User: The target is a DUF732 domain-containing protein from Actinomycetes, and the binder is a nanobody. Where do they meet?

Target: MVKTPPAASPSGVPSAGGPSATAGAGKGIPAKPDAATQAKYLAALAAIDPDIVNTKPDKAVDRGRDQCGSIASFPGDKRKQTDLTNQRFTSPNHPDGFGPEKAAKILDVVHTHLCPTY

Starting nanobody: QVQLVETGGGLVQPGGSLRLSCTASGFDLEFFAMNWVRQAPGKGLEWLSGISGLEGTTYYADSVKGRFTISRDNAKNTLYLQMNSLQPDDTAVYFCAKSTRYYAFGILDEDADYYWGQGTQVTVSS

The two are predicted to dock like this:
């Protein structure tokens, strides 16, 4: 049998094995932005590369919120922040990330729109 | 290239133990939620356990709580599942999976948010 990754299960969501995704203790993951902020954030991401948003804007928002947590965890370490951005922002056509140049731009967009005070 | 390689499966008698490993490359495992999932013959996917990014908080499905232990070694970029008190209905292919989130547990799909290993077979039989 070919060992391909399994497809999404039709049996639905498993019983509770852990909490839903929330800010970890002390991580500084911000709440979802309001609709106006979200629209600006997504437009700025698409201006870097439309494939960053792909057809999944909610995932792009969630990835950005998690990256705010990385900014808070590594204050002042732009190299680490950019590297984690490249590992976090992926797409089917960019499974290894968009590269360090675009990742630095993505990081700036995340910081500006989702967590400007970080 | 993101890759996940599971090892450690095999044939074991009921009541036995196995330790599965999942070696990650192309990303720093510490910063993403990691999950173990299995698929028994003729069945759908079953989520078993997860470990969060950074602090490494662990979570278990009720079906395996107390018998299975998830852990990781960030220096080796490797995820583990210690399985004790194995029974015939634990027979399955076991997969590890990476999320793009610090916290994402449960059944995963094939999109770019989740990367899957090829799986390792565990068979529990007399």
């Amino acid at each position: 049998m070919v060992k391909t990754p399994p497809a999404a299960s039709p049996s639905g969501v498993p019983s509770a094995g852990g909490p839903s995704a929330t800010a970890g203790a002390g991580k500084g993951i911000p709440a979802k932005p309001d609709a106006a902020t979200q629209a600006k954030y997504l437009a700025a991401l698409a201006a870097i590369d439309p494939d960053i948003v792909n057809t999944k804007p909610d995932k792009a928002v969630d990835r950005g919120r998690d990256q705010c947590g990385s900014i808070a965890s590594f204050p002042g370490d732009k190299r680490k922040q950019t590297d984690l951005t490249n590992q976090r922002f992926t797409s089917p056509n960019h499974p290894d990330g968009f590269g360090p140049e675009k990742a630095a731009k993505i990081l700036d967009v995340v910081h500006t729109h989702l967590c400007p005070t970080y | 290239q993101v890759q996940l390689v599971e090892t450690g499966g095999g044939l074991v008698q009921p009541g036995g133990s196995l330790r599965l490993s999942c070696t990650a490359s192309g990303f720093d495992l510490e910063f993403f939620a990691m999950n173990w999932v299995r698929q028994a013959p003729g069945k759908g996917l079953e989520w078993l356990s997860g470990i969060s990014g950074l602090e490494g908080t662990t979570y278990y499905a009720d079906s395996v709580k107390g018998r299975f232990t998830i852990s990781r070694d960030n220096a080796k970029n490797t995820l583990y599942l210690q399985m004790n008190s194995l029974q015939p209905d634990d027979t399955a292919v076991y997969f590890c999976a990476k999320s793009t989130r610090y916290y994402a547990f449960g059944i995963l799909d094939e999109d770019a948010d989740y990367y899957w290993g090829q799986g390792t077979q565990v068979t529990v039989s007399s």

Reply: The site combines a charged helical patch (target K59, D62, R63, D66), a neighboring surface (F74, K80, L84, Q87, R88) and a proline-rich N-terminal loop. Numbering is sequential along each chain. All structures and outcomes here are computed, not measured.

User: Taking the best design so far as the reference, what does Y115L do?

Reply: Binder Y115, in CDR3, rests against target P95 and hydrogen-bonds to its backbone. The edit is predicted to be harmless but no gain, so the reference stays. Leucine finds no lasting partner, suggesting that the P95 contact is dispensable.

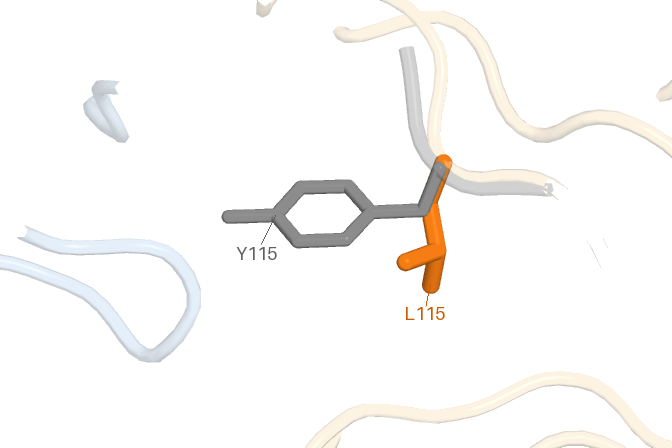
Y115L, with the old side chain gray and the new orange; target residues, blue elsewhere, are too distant to appear. Each close-up shows one of several predicted models, with close polar atoms joined by dashes; the text follows the consensus of the predictions, so the two can differ.

User: And Y102E?

Reply: CDR3's Y102 lies against target I29, D66 and R88, hydrogen-bonding to S70, R88 and, through backbone, D66. This step is expected to enhance affinity and becomes the reference. In a shifted pose, glutamate keeps the D66 bond and forms a salt bridge with R88. That charge pairing probably outweighs the lost ring contacts.

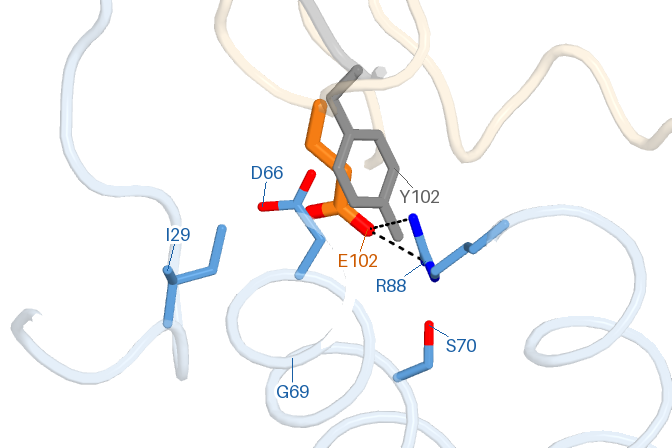
Y102E beside target I29, D66, S70 and R88.

User: What about F32H+K98Y+D113F?

Reply: F32 in CDR1 contacts target Q87 and R88, while binder K98 and D113 have no stable partners in this reference. A much weaker binder is expected. It cannot be placed reliably on the target, and no single edit can be blamed.

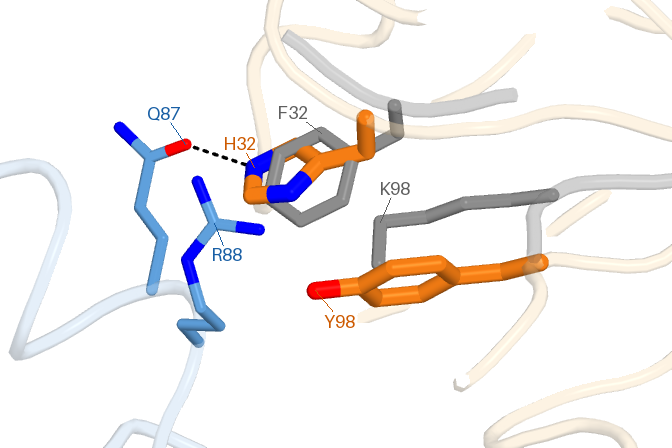
F32H and K98Y with target Q87 and R88.

User: How does R101D+E102Y+Y103D fare?

Reply: In CDR3, R101 forms salt bridges with target D62 and D66, E102 pairs with R88, and Y103 touches G26 and I29. The combination is predicted to be harmful. D101 pairs with target K59 but sits near D62, Y102 touches only I29, and D103 is unengaged. Lost bridges and repulsion between acids are plausible causes.

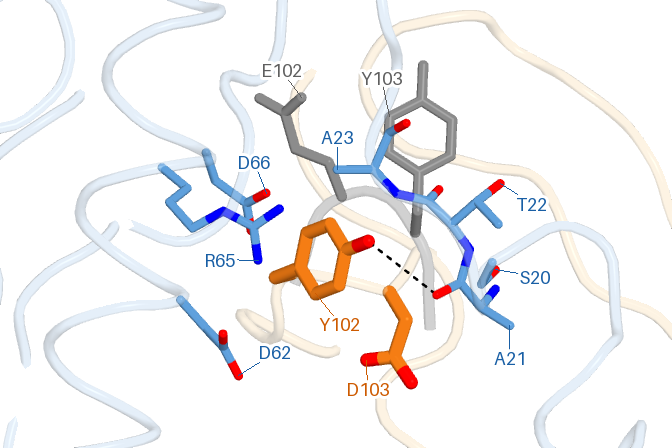
Y103D and E102Y with target residues including D62, R65 and D66.

User: What happens with L54F+D109A+Y114T?

Reply: L54 in CDR2 grazes target S73; CDR3's D109 and Y114 make no consistent contact. These edits are expected to reduce affinity. No dependable pose emerges, and the sparse original contacts do not explain the loss.

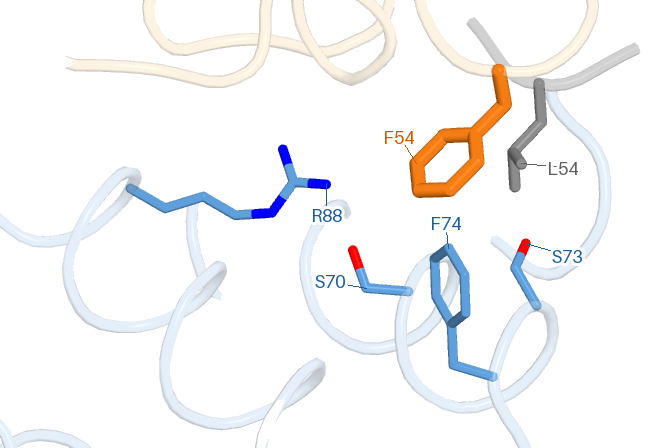
L54F with target S70, S73, F74 and R88.

User: And F27D alone?

Reply: F27 in CDR1 only brushes target Q87. Replacing it is predicted to be very harmful, leaving the binder's placement uncertain. Phenylalanine here often supports CDR1's fold, so aspartate may disturb the loop's shape.

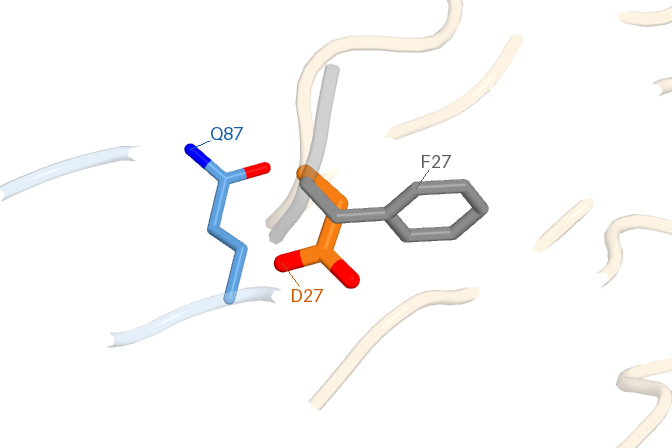
F27D near target Q87.

User: What does T100Y+A104S+E110D do?

Reply: Within CDR3, T100 lightly touches target R63 and D66, while A104 and E110 lack regular partners. The result is expected to be a much stronger binder and is the new reference. Y100 lies against target K59, D62 and R63 and hydrogen-bonds to D62; S104 skims A21 and T22, and D110 stays free. Tyrosine's broad ring and hydroxyl may suit this charged helix, though this step does not isolate it.

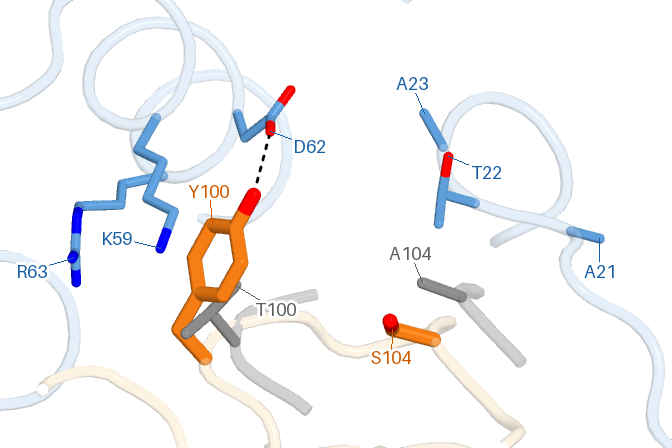
T100Y and A104S with target A21, T22, K59, D62 and R63.

User: What about E102D?

Reply: Binder E102 touches target I29, pairs with R88 and has a backbone hydrogen bond to D66. Shortening it is predicted to be harmless, without improving on the reference, which keeps E102. Aspartate sits near the like-charged D66 but preserves both polar links, so either acid seems to serve.

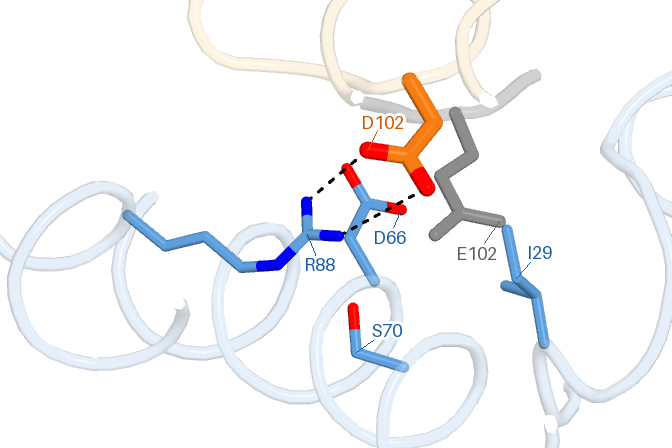
E102D among target I29, D66, S70 and R88.

User: And R101D+E102Y+Y103D on this reference?

Reply: Binder R101 still pairs with target D62 and D66, and E102 with R88, while Y103 touches G26. The set is expected to reduce affinity sharply. Without a trustworthy pose, broken charge pairing remains only a likely explanation.

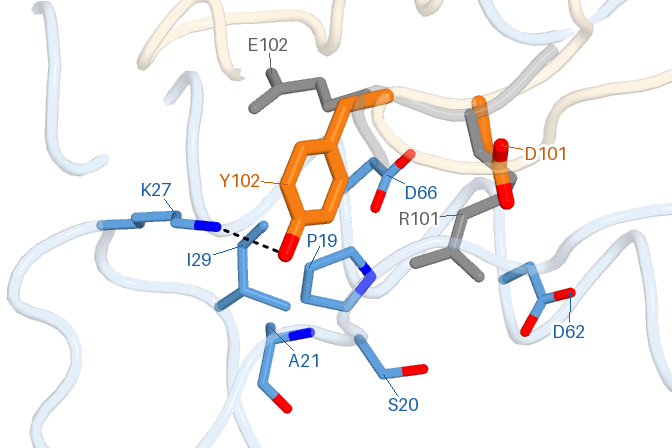
E102Y and R101D with target residues including I29, D62 and D66.

User: How about Y100N?

Reply: Binder Y100 covers target K59, D62 and R63, hydrogen-bonding to D62. A far weaker binder is expected. The pose shifts, and asparagine merely grazes R63, D66 and R88. Like threonine, it is probably too small to span the patch, which supports tyrosine's role in the earlier gain.

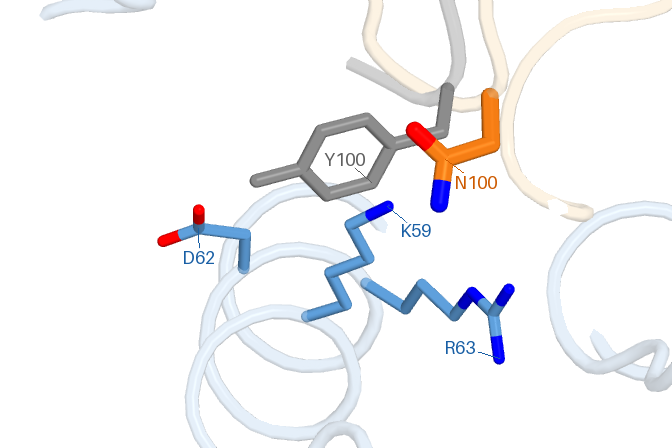
Y100N beside target K59, D62 and R63.

User: What comes of Y100K+D111Q+Y115L?

Reply: Binder Y100 occupies that same patch, D111 forms salt bridges with target K56 and K59, and Y115 is now unengaged. Together the edits are predicted to be very harmful, with no reliable placement. Losing both ring and acid, while adding lysine near a basic surface, could account for it.

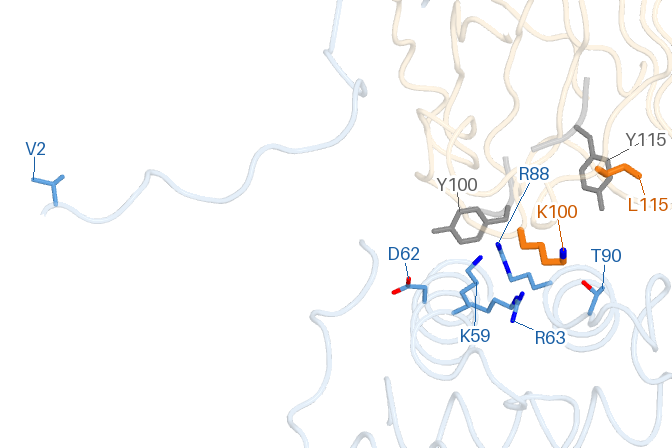
Y100K and Y115L with target residues including K59, D62, R63 and T90.

User: And Y103L+F105I+D111T?

Reply: In CDR3, Y103 contacts target G26, F105 rests on P19, and D111 pairs with K56 and K59. This step is expected to reduce affinity greatly. All three replacements make only glancing contacts, and binder Y100 loses its hold on D62. The rings, the acid or both may help position the loop.

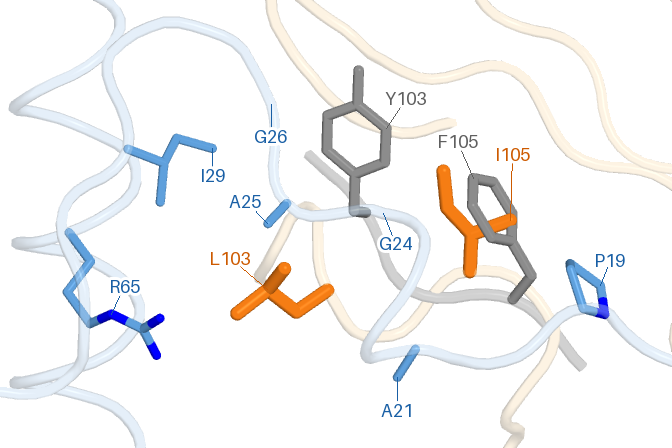
Y103L and F105I with target residues including P19, A21, G26 and R65.

User: What about Y59W+S104E+G106S+D113N?

Reply: CDR2's Y59 rests on target P19. In CDR3, S104 skims A21 and T22, G106 skims S15 and P19, and D113 now pairs with K59 and R63. The set is predicted to be helpful and becomes the reference. W59 covers target G18 and P19, E104 brushes G17, and S106 and N113 have no lasting contacts. As the pose shifts, binder D111 picks up R63, W47 reaches V13 and F105 reaches P14, perhaps compensating for the lost bridges.

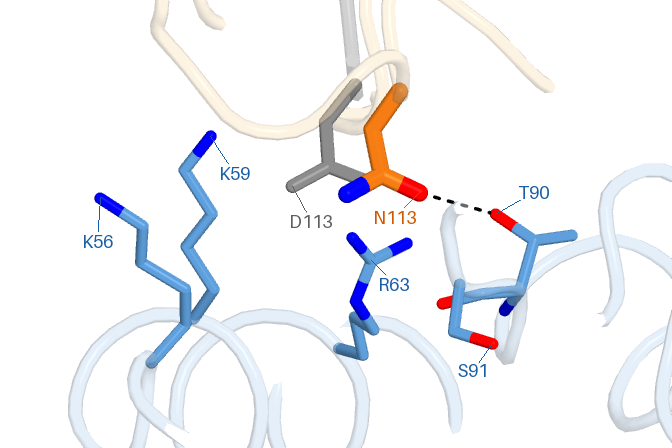
D113N with target K56, K59, R63, T90 and S91.

User: What does the reversal W59Y do?

Reply: Binder W59 lies against target G18 and P19. Reverting is predicted to be harmless, with no gain, so W59 stays. Tyrosine makes no persistent contact, suggesting that the previous improvement does not depend on tryptophan.

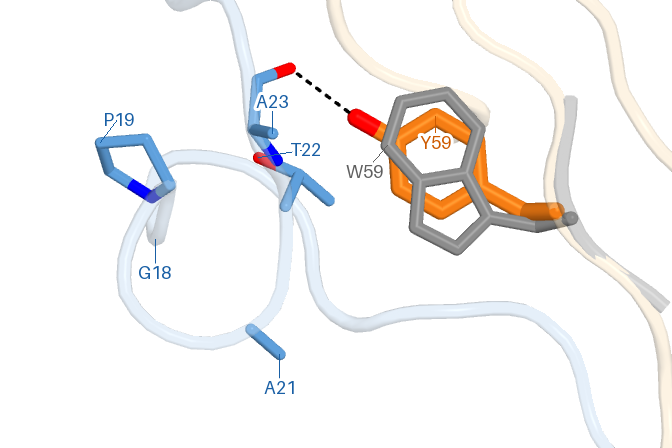
W59Y near target G18, P19, A21, T22 and A23.

User: And F31L+E104I+Y114W+Y115S?

Reply: CDR1's F31 nestles against target F74, K80 and L84, with a backbone hydrogen bond to R88. Binder E104 grazes G17, Y115 grazes T90, and Y114 is free. A weaker binder is expected. L31 touches target L84 and Q87, I104 meets A16, W114 meets P95, and S115 is unengaged. Binder D28 also loses its salt bridge to K80. A loosened CDR1 may be responsible, though the edits are not separated.

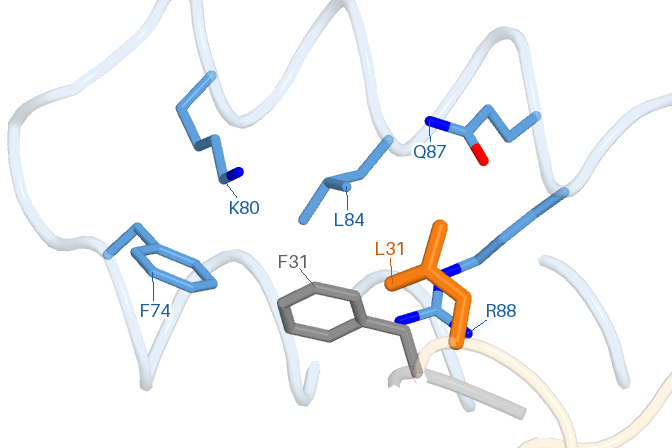
F31L among target F74, K80, L84, Q87 and R88.

User: Which design comes out best overall?

Reply: The one carrying Y59W+T100Y+Y102E+A104E+G106S+E110D+D113N. It is expected to be a much stronger binder than the start, and its interface is confidently modelled.

Final nanobody: QVQLVETGGGLVQPGGSLRLSCTASGFDLEFFAMNWVRQAPGKGLEWLSGISGLEGTTWYADSVKGRFTISRDNAKNTLYLQMNSLQPDDTAVYFCAKSYREYEFSILDDDANYYWGQGTQVTVSS

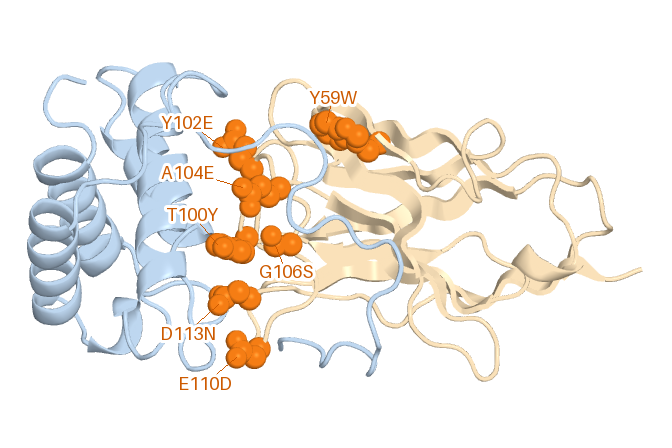
The final complex, target pale blue and binder pale orange, with side chains that differ from the start as orange spheres.

User: What does this target want from a binder?

Reply: The predictions favor a CDR3 matched to the charged helices: tyrosine at 100 across target K59, D62 and R63, arginine at 101 for D62 and D66, and either acid at 102 for R88. Binder aspartates at 109 to 111 meet target K56, K59 and R63.

They also favor keeping aromatic rings: binder F27, F31 and F32 at the surface around target L84 and Q87, and binder W47, Y103 and F105 along the proline-rich loop. Single edits support the choices at 27, 100 and 102; the rest relies on contacts or combined edits. Binder positions 59 and 115 appear more tolerant.

The predictions argue against aspartate at 27, a small polar residue at 100, and combinations that reverse the charge at 101 or remove the acid at 111 along with CDR3's rings.